# Editing a nanobody against an AbiV family protein

The target is an AbiV family abortive infection protein from Gammaproteobacteria. The binding site is largely helical, with aromatic and aliphatic side chains alongside basic residues and an acidic loop.

Target sequence: MQKFNDAIYILDGLAGDLIGSVLLLKETRRNNLLDNTAIQHKHIFRLCFTSVFMNCSKYVEFCDKYGKLLKDEVPELSQLQNKFKEEIKSRGIISFRNDYIGHIHSKKMGRPLSNTETQDKLESCIGGDDSLPFLNWIYPDESDLVSKDNYLVGVIELLHRALQIKL

Starting nanobody sequence: QWQLVESGGGLVQAGGSLRLSCTASGFTFSNYLMGWYRQTAGNEREWVALIIFQSFIGYADSVKGRFTISRDNAKNTVYLQMNSLKPEDTAVYYCTADDPFGSDPDEYRYWGQGTPVTVSS

Here is the predicted structure of the unmutated complex.
Amino acid sequence: MQKFNDAIYILDGLAGDLIGSVLLLKETRRNNLLDNTAIQHKHIFRLCFTSVFMNCSKYVEFCDKYGKLLKDEVPELSQLQNKFKEEIKSRGIISFRNDYIGHIHSKKMGRPLSNTETQDKLESCIGGDDSLPFLNWIYPDESDLVSKDNYLVGVIELLHRALQIKL
Amino acid sequence: QWQLVESGGGLVQAGGSLRLSCTASGFTFSNYLMGWYRQTAGNEREWVALIIFQSFIGYADSVKGRFTISRDNAKNTVYLQMNSLKPEDTAVYYCTADDPFGSDPDEYRYWGQGTPVTVSS
């Protein structure tokens, strides 16, 4: 059952990283825990959103690599799993991760995305000009009062629990 | 191509209020980091506030609870509502814009010309 244990390990990491990044983004809004510099606010925003986009992409990768395991062992969650996978893909998050986040060191001959191209992709990923609905779709406030099938971390937890029970 | 134009500065008594506006022309700026800096004579520029999208907002400690940043993306305009003004708030206020995912964190790409604010005691 090494593949079960690997899947559970991956799901734990995804949930933890998504929760941490979303909570930090929301906490800076509420409590203003950062110091007196714009630089720290910009960097925390960038790091947290980079982590959110990377982990959304990893969820899709998980669904692709573990799809047979999930279909065989947890078929009752297949439709829900695929719904969230397709939503991440339709937002263009994987493309944004590949084009923007993966270009830490561009080669001399390569060109980064233009500001306009970056803006269009980012707005598609978020679904508008307000990031809060997107962050709540990942991990809402008072998540214990929201059905787990309505947010990404909730779906990850359902998958994790279903696999754990079958160990 | 970008132009940032501030307005709303002026002279106000301590305890009073002003609302600064900054309008971008040439491009829609809904996903840009928008911000305000201020500068007193003989000093370095001081960060005041920033807003990314509609919901990621930061303030300098000296203005928390007194100043409010907001934006109207349909009008390409960012606002700074300044309440309970103090003589220490006297400065030239600059509107700024930057790519929130940009690699140069020390320099904002676009700066307005500034609007002077004087708070008399």
């Amino acid at each position: 059952m090494q593949k079960f244990n690997d899947a559970i390990y991956i799901l734990d990491g995804l949930a933890g990283d998504l929760i941490g990044s979303v909570l930090l983004l929301k906490e800076t809004r509420r409590n203003n825990l950062l110091d007196n510099t714009a630089i720290q606010h910009k960097h925390i925003f960038r790091l947290c959103f980079t982590s959110v986009f990377m982990n959304c992409s990893k969820y899709v990768e998980f669904c692709d690599k573990y799809g047979k395991l999930l279909k065989d062992e947890v078929p009752e969650l297949s439709q829900l799993q695929n719904k969230f996978k397709e939503e991440i893909k339709s937002r263009g998050i994987i493309s944004f991760r590949n084009d923007y986040i993966g270009h830490i060191h561009s080669k001399k001959m390569g060109r980064p995305l233009s500001n306009t191209e970056t803006q269009d992709k980012l707005e598609s990923c978020i679904g508008g000009d307000d990031s809060l609905p997107f962050l709540n779709w990942i991990y809402p406030d008072e998540s214990d009062l929201v059905s787990k099938d309505n947010y990404l971390v909730g779906v990850i937890e359902l998958l994790h629990r279903a696999l754990q029970i079958k160990l | 191509q970008w132009q940032l134009v501030e307005s709303g500065g002026g002279l106000v008594q301590a305890g009073g209020s002003l609302r600064l506006s900054c309008t971008a022309s040439g491009f829609t700026f809904s996903n840009y980091l928008m911000g305000w800096y201020r500068q007193t004579a003989g000093n370095e520029r001081e960060w005041v506030a920033l807003i990314i999208f509609q919901s990621f907002i930061g303030y300098a400690d000296s203005v928390k609870g007194r100043f409010t940043i907001s934006r109207d993306n349909a009008k390409n305009t960012v606002y700074l509502q300044m309440n309970s003004l103090k003589p220490e708030d006297t400065a030239v206020y600059y509107c700024t814009a930057d790519d929130p995912f940009g690699s140069d964190p020390d320099e904002y790409r676009y700066w307005g010309q500034g609007t002077p604010v004087t708070v008399s005691s």

All structures and binding changes are computed, not measured, and reflect how each mutant's predicted interface is rated. Numbering is sequential along each chain, without an antibody scheme.

Initially, the nanobody's CDR1 hydrogen-bonds to target Asn115 and Gln119. CDR2 surrounds target Phe45 and reaches the loop at Asp129 to Ser131, while CDR3 meets target Lys42, Arg46 and Tyr100. Edited residues always belong to the binder.

## 1. Ser30Asn, Pro105Gln, Asp106Tyr

Ser30 in CDR1 grazes target Glu123 and Asp129. In CDR3, Pro105 grazes target Ile39 and Lys42, and Asp106 has no consistent partner. Following these edits, the complex is predicted to be about equally stable, so the starting design stays. The replacements engage the target faintly at most, which probably explains the tolerance.

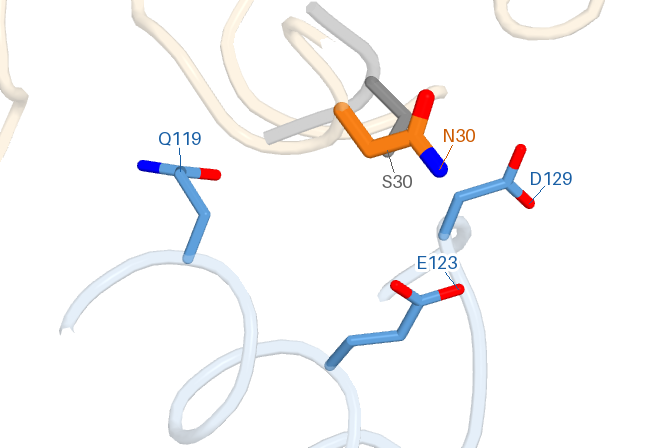
Ser30Asn, with the old side chain gray, the new one orange, and target Gln119, Glu123 and Asp129 blue. Here and below, any dashes link polar atoms that lie close in one sampled model; some don't hold up in repeat predictions, and the text doesn't count them.

## 2. Tyr59Asn, Tyr108Lys

Tyr59 in CDR2 brushes target Asn32, Asn36 and His41, and Tyr108 in CDR3 brushes target Ala38. If tested, this mutant is expected to come out behind the starting design. It cannot be placed reliably, and such light contacts do not explain the loss.

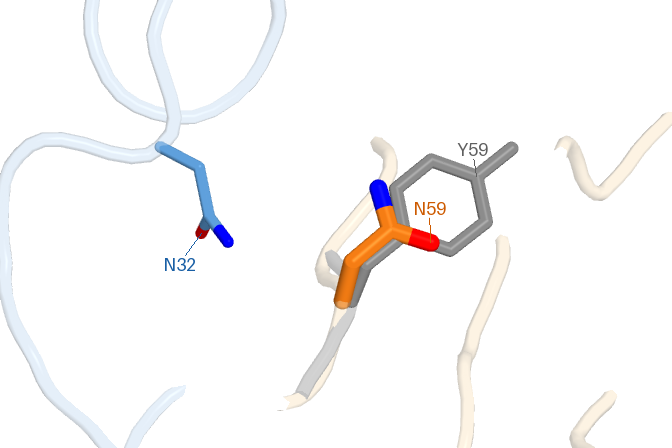
Tyr59Asn with target Asn32.

## 3. Pro100Ile, Asp104Ser

In CDR3, Pro100 rests on target Phe45, and Asp104 skims target Lys42. The predicted binding outlook is positive, and both edits are carried forward.

Ile100 keeps the Phe45 contact, adds target Arg46 and Gln119, and hydrogen-bonds to Gln119 through its backbone. Ser104 has no lasting partner. Replacing proline frees the backbone, and isoleucine offers more nonpolar surface; this may explain the gain, though removing Asp104's charge could also contribute.

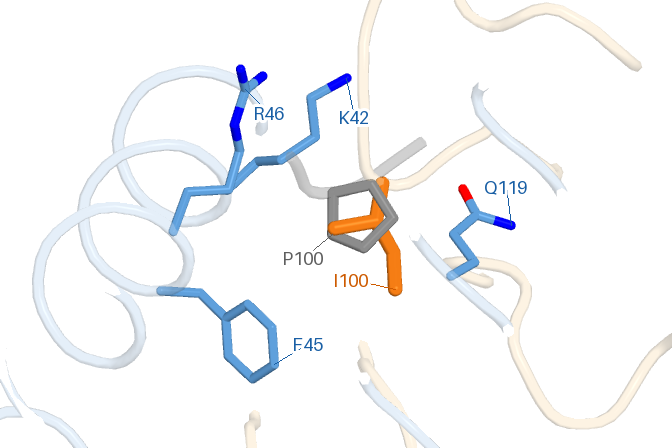
Pro100Ile with target Lys42, Phe45, Arg46 and Gln119.

## 4. Ser55Pro, Ile57Val

In CDR2, Ser55 hydrogen-bonds to target Asp130, and Ile57 grazes target Thr28 and Asn31. The prediction flags a possible large affinity loss against the best design so far. No dependable binding mode emerges. Proline removes the hydroxyl and constrains the backbone, plausibly spoiling the fit against the acidic loop.

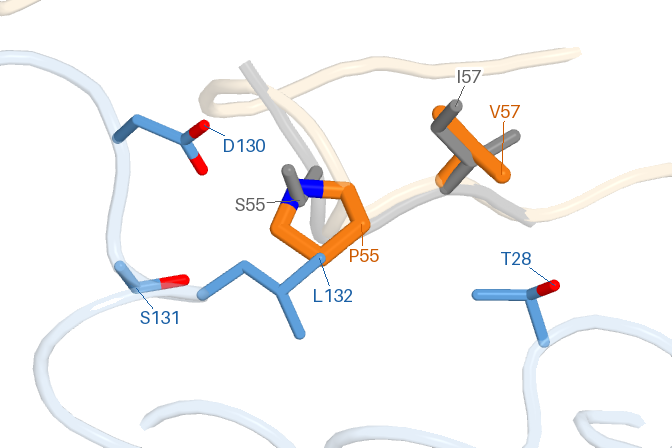
Ser55Pro and Ile57Val on the earlier pose, with target Thr28, Asp130, Ser131 and Leu132.

## 5. Leu33Trp, Ser55Arg, Pro105Met

Leu33 in CDR1 lies against target Lys42, Ser55 bonds to target Asp130, and Pro105 skims target Ile39. Against the best design so far, this mutant is at a large predicted binding disadvantage. Its placement is uncertain. Arginine could in principle pair with Asp130, but it or the tryptophan may be too bulky.

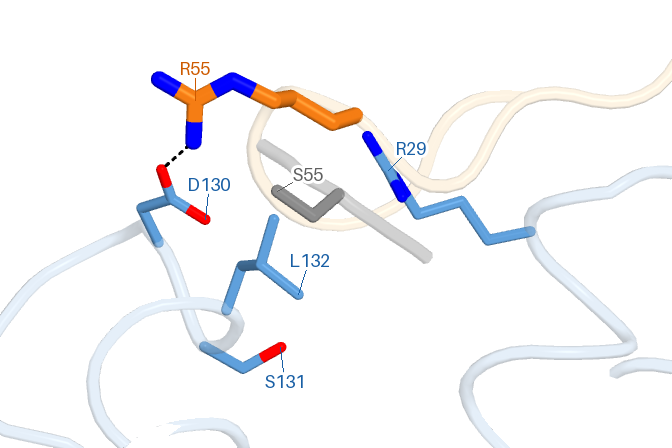
Ser55Arg with target Arg29, Asp130, Ser131 and Leu132.

## 6. Gln54Asn, Phe101Gln, Tyr108Asp

Gln54 in CDR2 hydrogen-bonds to target Asp129. Phe101 in CDR3 contacts target Arg46, Tyr100, Thr118, Gln119 and Leu122, and Tyr108 rests on target Ala38. Carrying these edits, the modelled complex appears far less stable than with the best design so far. No clear arrangement results, perhaps because polar glutamine cannot replace the ring's broad packing.

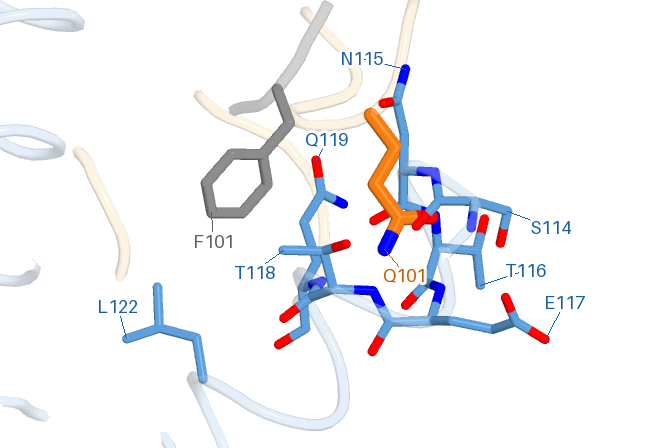
Phe101Gln on the earlier pose, with target Asn115, Thr118, Gln119 and Leu122.

## 7. Leu50Trp, Asp98Tyr, Asp99Leu

Leu50 in CDR2 touches target Ala38 and His41. In CDR3, Asp98 forms a salt bridge with target Lys42, and Asp99 hydrogen-bonds to target Lys42 and Asn115. Following these edits, the complex is predicted to be less stable.

The binder shifts. Trp50 hydrogen-bonds to target His41 and Leu99 meets target Asn115 and Gln119, but Tyr98 finds no steady partner. Losing the polar links to Lys42 may outweigh the additions.

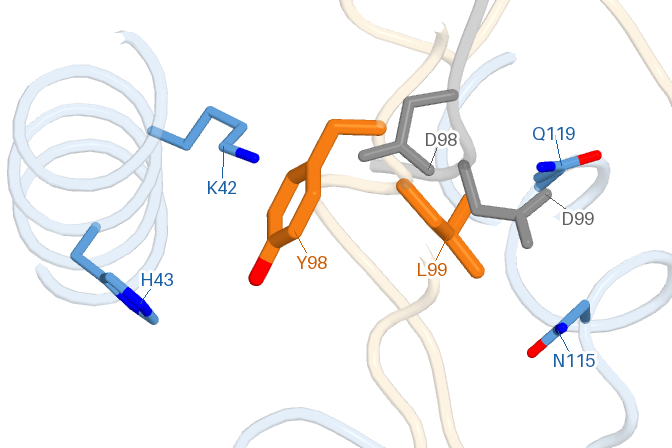
Asp99Leu and Asp98Tyr with target Lys42, His43, Asn115 and Gln119.

## 8. Phe53Leu, Ile100Trp, Phe101His

Phe53 in CDR2 spans target Phe45, Leu122, Glu123, Ile126 and Asp129, while Ile100 and Phe101 cover a patch including target Phe45, Arg46 and Tyr100. If tested, the mutant is expected to fall far behind the best design so far. Its position is unresolved. Shrinking one side chain, enlarging another and making a third more polar probably disrupts the hydrophobic fit.

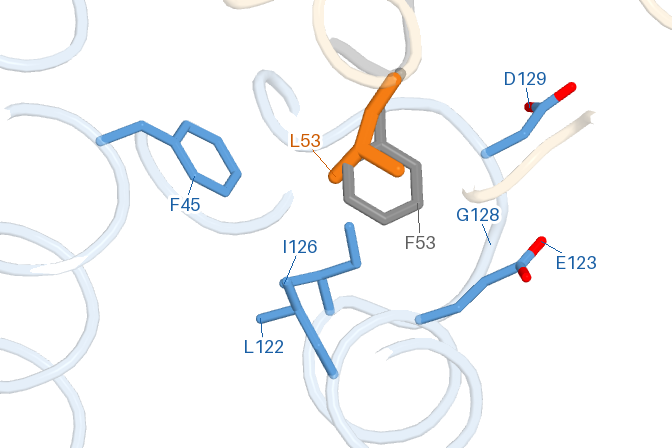
Phe53Leu on the earlier pose, with target Phe45, Leu122 and Ile126.

## 9. Ile52Glu, Gly58Thr, Ser103Trp

In CDR2, Ile52 sits on target Phe45 and Gly58 grazes target His41; Ser103 in CDR3 grazes target Lys42. The predicted binding outlook is strongly negative. There is no trustworthy structure to inspect, but burying a carboxylate against Phe45 is one likely cost.

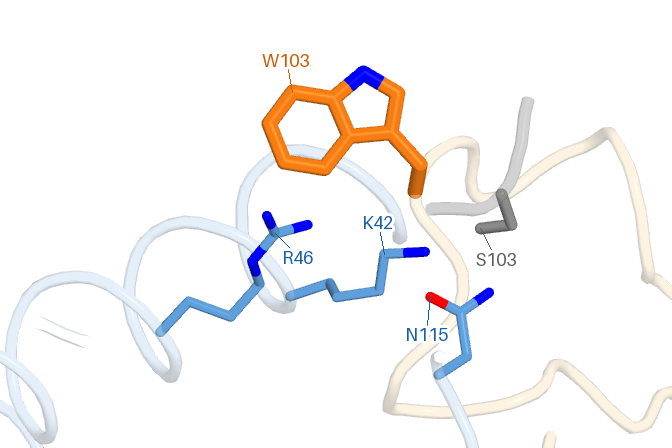
Ser103Trp on the earlier pose, with target Lys42, Arg46 and Asn115.

## 10. Phe56Glu, Asp98Trp

Phe56 in CDR2 nestles against target Leu25, His41 and Phe45, and Asp98 pairs with target Lys42. The prediction flags a possible steep drop in affinity. The mutant finds no convincing placement, plausibly because it puts charge on a nonpolar patch and bulk beside the lysine.

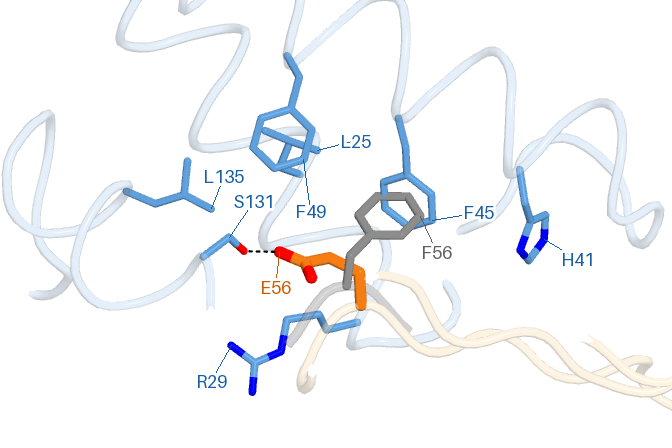
Phe56Glu with target Leu25, His41, Phe45 and Phe49.

## 11. Ile52Leu, Ser55Thr, Gly102Asp

Ile52 contacts target Phe45, Ser55 bonds to target Asp130, and Gly102 in CDR3 skims target Arg46 and Asn115. Against the best design so far, the predicted binding advantage goes to the mutant, and all three edits are kept.

The binder repositions, with Leu52 still on Phe45. Thr55 hydrogen-bonds to target Asp130 and Ser131, bonds through its backbone to target Arg29, and touches target Leu132. Asp102's backbone bonds to target Lys42. Threonine may suit this loop by keeping a hydroxyl while adding a methyl group, although its contribution is not isolated.

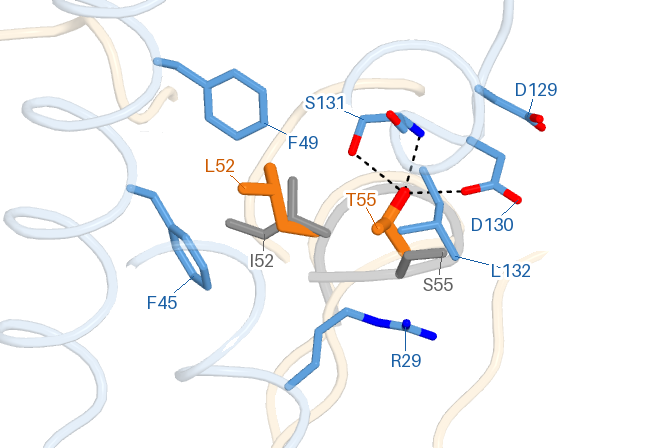
Ser55Thr and Ile52Leu with target Arg29, Phe45, Asp130, Ser131 and Leu132.

## 12. Phe56Val, Tyr59Pro, Asp99Thr

Phe56 now lies against target Leu25, Arg29, Phe45 and Phe49. Tyr59 brushes target Asp35, and Asp99 hydrogen-bonds to target Tyr100. Carrying these edits, the modelled complex appears much less stable than with the best design so far.

In a shifted pose, Val56 only grazes target Thr28, Pro59 has no regular partner, and Thr99 meets target Lys42, Asn115 and Gln119. Binder Gln54 loses its backbone bond to target Asp129. Valine is probably too short to fill the ring's space.

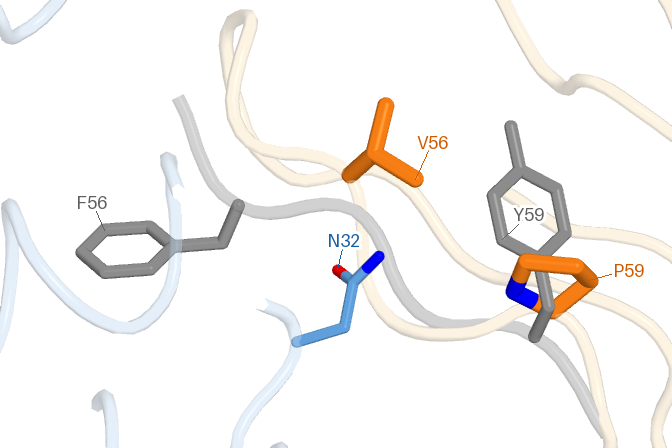
Phe56Val and Tyr59Pro with target Asn32, the old binder laid onto the new pose.

## 13. Phe56Leu, Ser103Glu, Tyr108Gly

Phe56 occupies the same patch, Ser103 skims target Arg46, and Tyr108 now lacks a steady contact. Following these edits, the complex is predicted to be less stable.

Leu56 retains target Arg29, Phe45 and Phe49 but misses Leu25. Glu103 gains a salt bridge with target Arg46, while binder Thr55 loses its bonds to target Ser131 and its contact with Leu132. The new charge pair apparently cannot offset a looser CDR2.

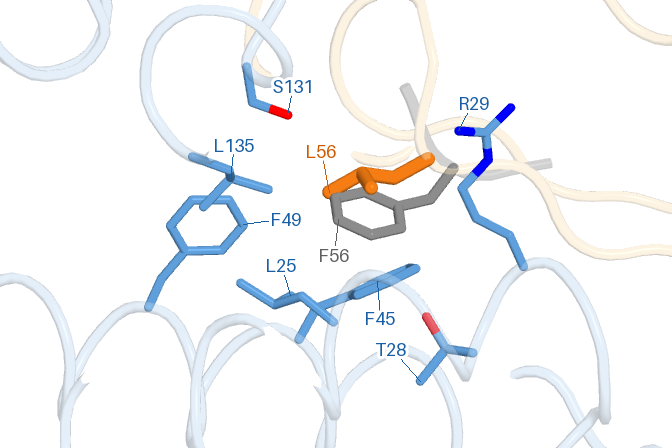
Phe56Leu with target Leu25, Arg29, Phe45 and Phe49.

## 14. Leu52Met, Asp99Thr, Phe101Ser

Leu52 touches target Phe45, and Asp99 bonds to target Tyr100. Phe101 now sits among target Phe49, Phe53, Phe96, Tyr100, Ile101 and Leu122. If tested, this mutant is expected to trail the best design so far by a wide margin. Its binding mode is unclear, but serine would presumably leave that aromatic pocket largely empty.

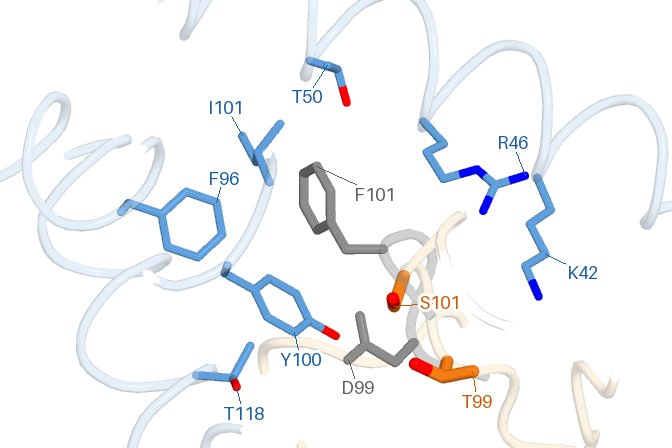
Phe101Ser and Asp99Thr on the earlier pose, with target Phe96, Tyr100 and Ile101.

## 15. Thr55Arg, Tyr59Thr, Glu107Val

Thr55 bonds to target Arg29, Asp130 and Ser131, Tyr59 grazes target Asp35, and Glu107 in CDR3 leans on target Ile39. The computed binding outlook is sharply negative. No reliable pose is found. As in mutant 5, arginine may not fit where a small hydroxyl side chain does.

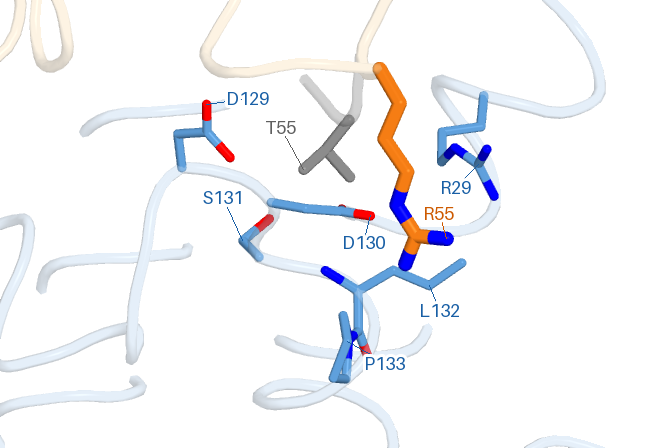
Thr55Arg on the earlier pose, with target Arg29, Asp130 and Ser131.

## 16. Phe56Val, Tyr59Trp, Asp106Tyr

Phe56 contacts target Leu25, Arg29, Phe45 and Phe49, while Tyr59 and Asp106 lightly touch target Asp35 and Lys42, respectively. The prediction flags a possible large affinity loss. The geometry is uncertain, but new rings at the margins seem unable to replace the one removed from position 56.

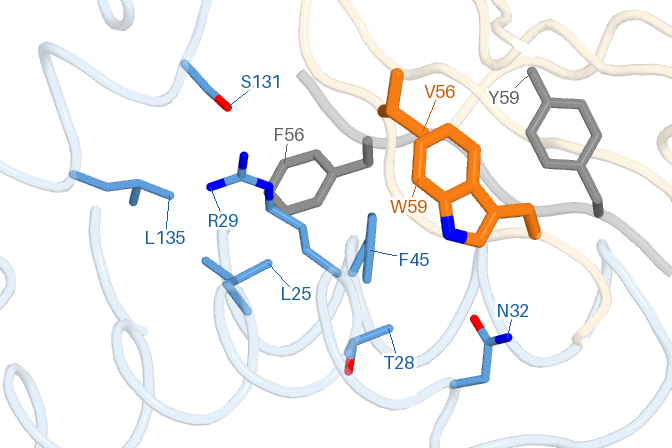
Phe56Val and Tyr59Trp with target Leu25, Arg29, Asn32 and Phe45.

## 17. Ser30Gly, Asn31Gly, Asp98Ser

In CDR1, Ser30 and Asn31 hydrogen-bond through their backbones to target Gln119, and Asn31 also touches target Leu122. Asp98 makes its salt bridge with target Lys42. Against the best design so far, predicted binding favors the mutant, and its edits are carried forward.

Both glycines keep those backbone bonds, and Ser98 touches and hydrogen-bonds to Lys42, so the salt bridge is dispensable here. Binder Asn73 loses its bond to target Asp129. Glycine might let CDR1 settle more easily, but the contacts do not explain the gain.

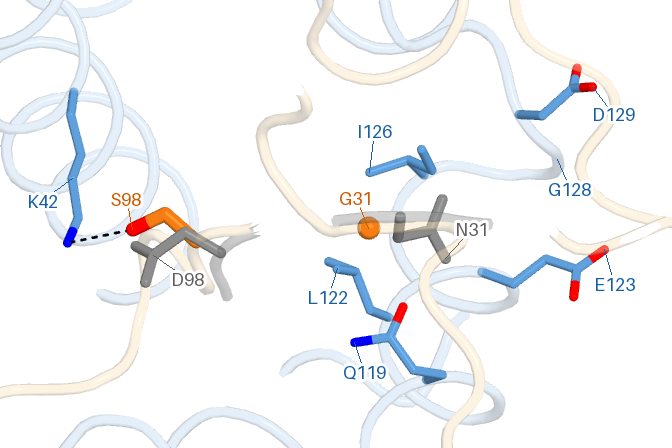
Asn31Gly and Asp98Ser with target Lys42, Gln119 and Leu122.

## 18. Gly31Gln, Thr55Met, Arg109Trp

Gly31 bonds to target Gln119, and Thr55 to target Arg29, Asp130 and Ser131. Arg109 in CDR3 has no consistent partner. Carrying these edits, the modelled complex appears far less stable than with the best design so far.

Gln31 adds packing against target Gln119, Leu122 and Glu123, and Trp109 against target Ala38, Ile39 and Lys42. Met55 keeps the backbone bond to Arg29 but loses the bonds to Asp130 and Ser131, which may matter more than the added surface.

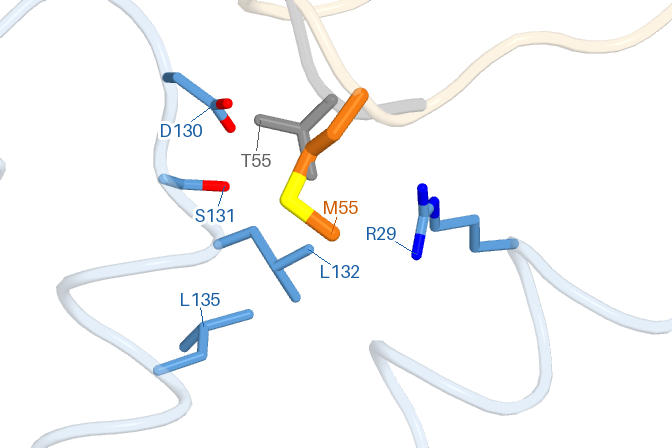
Thr55Met with target Arg29, Asp130, Ser131 and Leu132.

## The final design and what the target wants

Mutant 17 is the best overall, combining Ser30Gly, Asn31Gly, Ile52Leu, Ser55Thr, Asp98Ser, Pro100Ile, Gly102Asp and Asp104Ser. It is predicted to bind far better than the start, with moderate confidence in its interface.

Final sequence: QWQLVESGGGLVQAGGSLRLSCTASGFTFGGYLMGWYRQTAGNEREWVALILFQTFIGYADSVKGRFTISRDNAKNTVYLQMNSLKPEDTAVYYCTASDIFDSSPDEYRYWGQGTPVTVSS

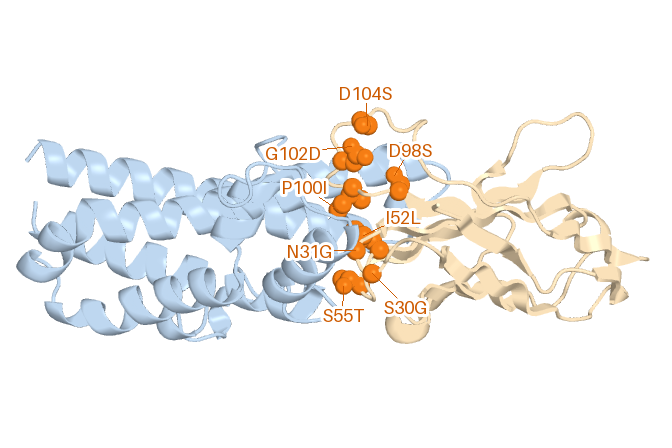
The final complex, with the target pale blue, the binder pale orange and side chains that differ from the start as orange spheres.

Because edits always come in groups, preferences at single positions are inferences. The predictions favor a hydrophobic center built on three binder phenylalanines: Phe53 against target Phe49, Leu122 and Ile126; Phe56 against target Leu25, Phe45 and Phe49; and Phe101 in the pocket around target Phe96 and Tyr100. Medium aliphatic side chains at binder positions 52 and 100 complete the packing around target Phe45.

Around that center, they favor small residues that hydrogen-bond: threonine at binder position 55 for target Asp130 and Ser131, serine or aspartate at 98 for target Lys42, and glycines at 30 and 31, whose backbones meet target Gln119. Binder Gln54 and Asp99 add links to target Asp129 and Tyr100.

The predictions disfavor shrinking the three phenylalanines, putting charge at binder positions 52 or 56, placing proline or a long side chain at 55, and placing a large ring at 98. Extra contacts at the margins are not expected to make up for those losses.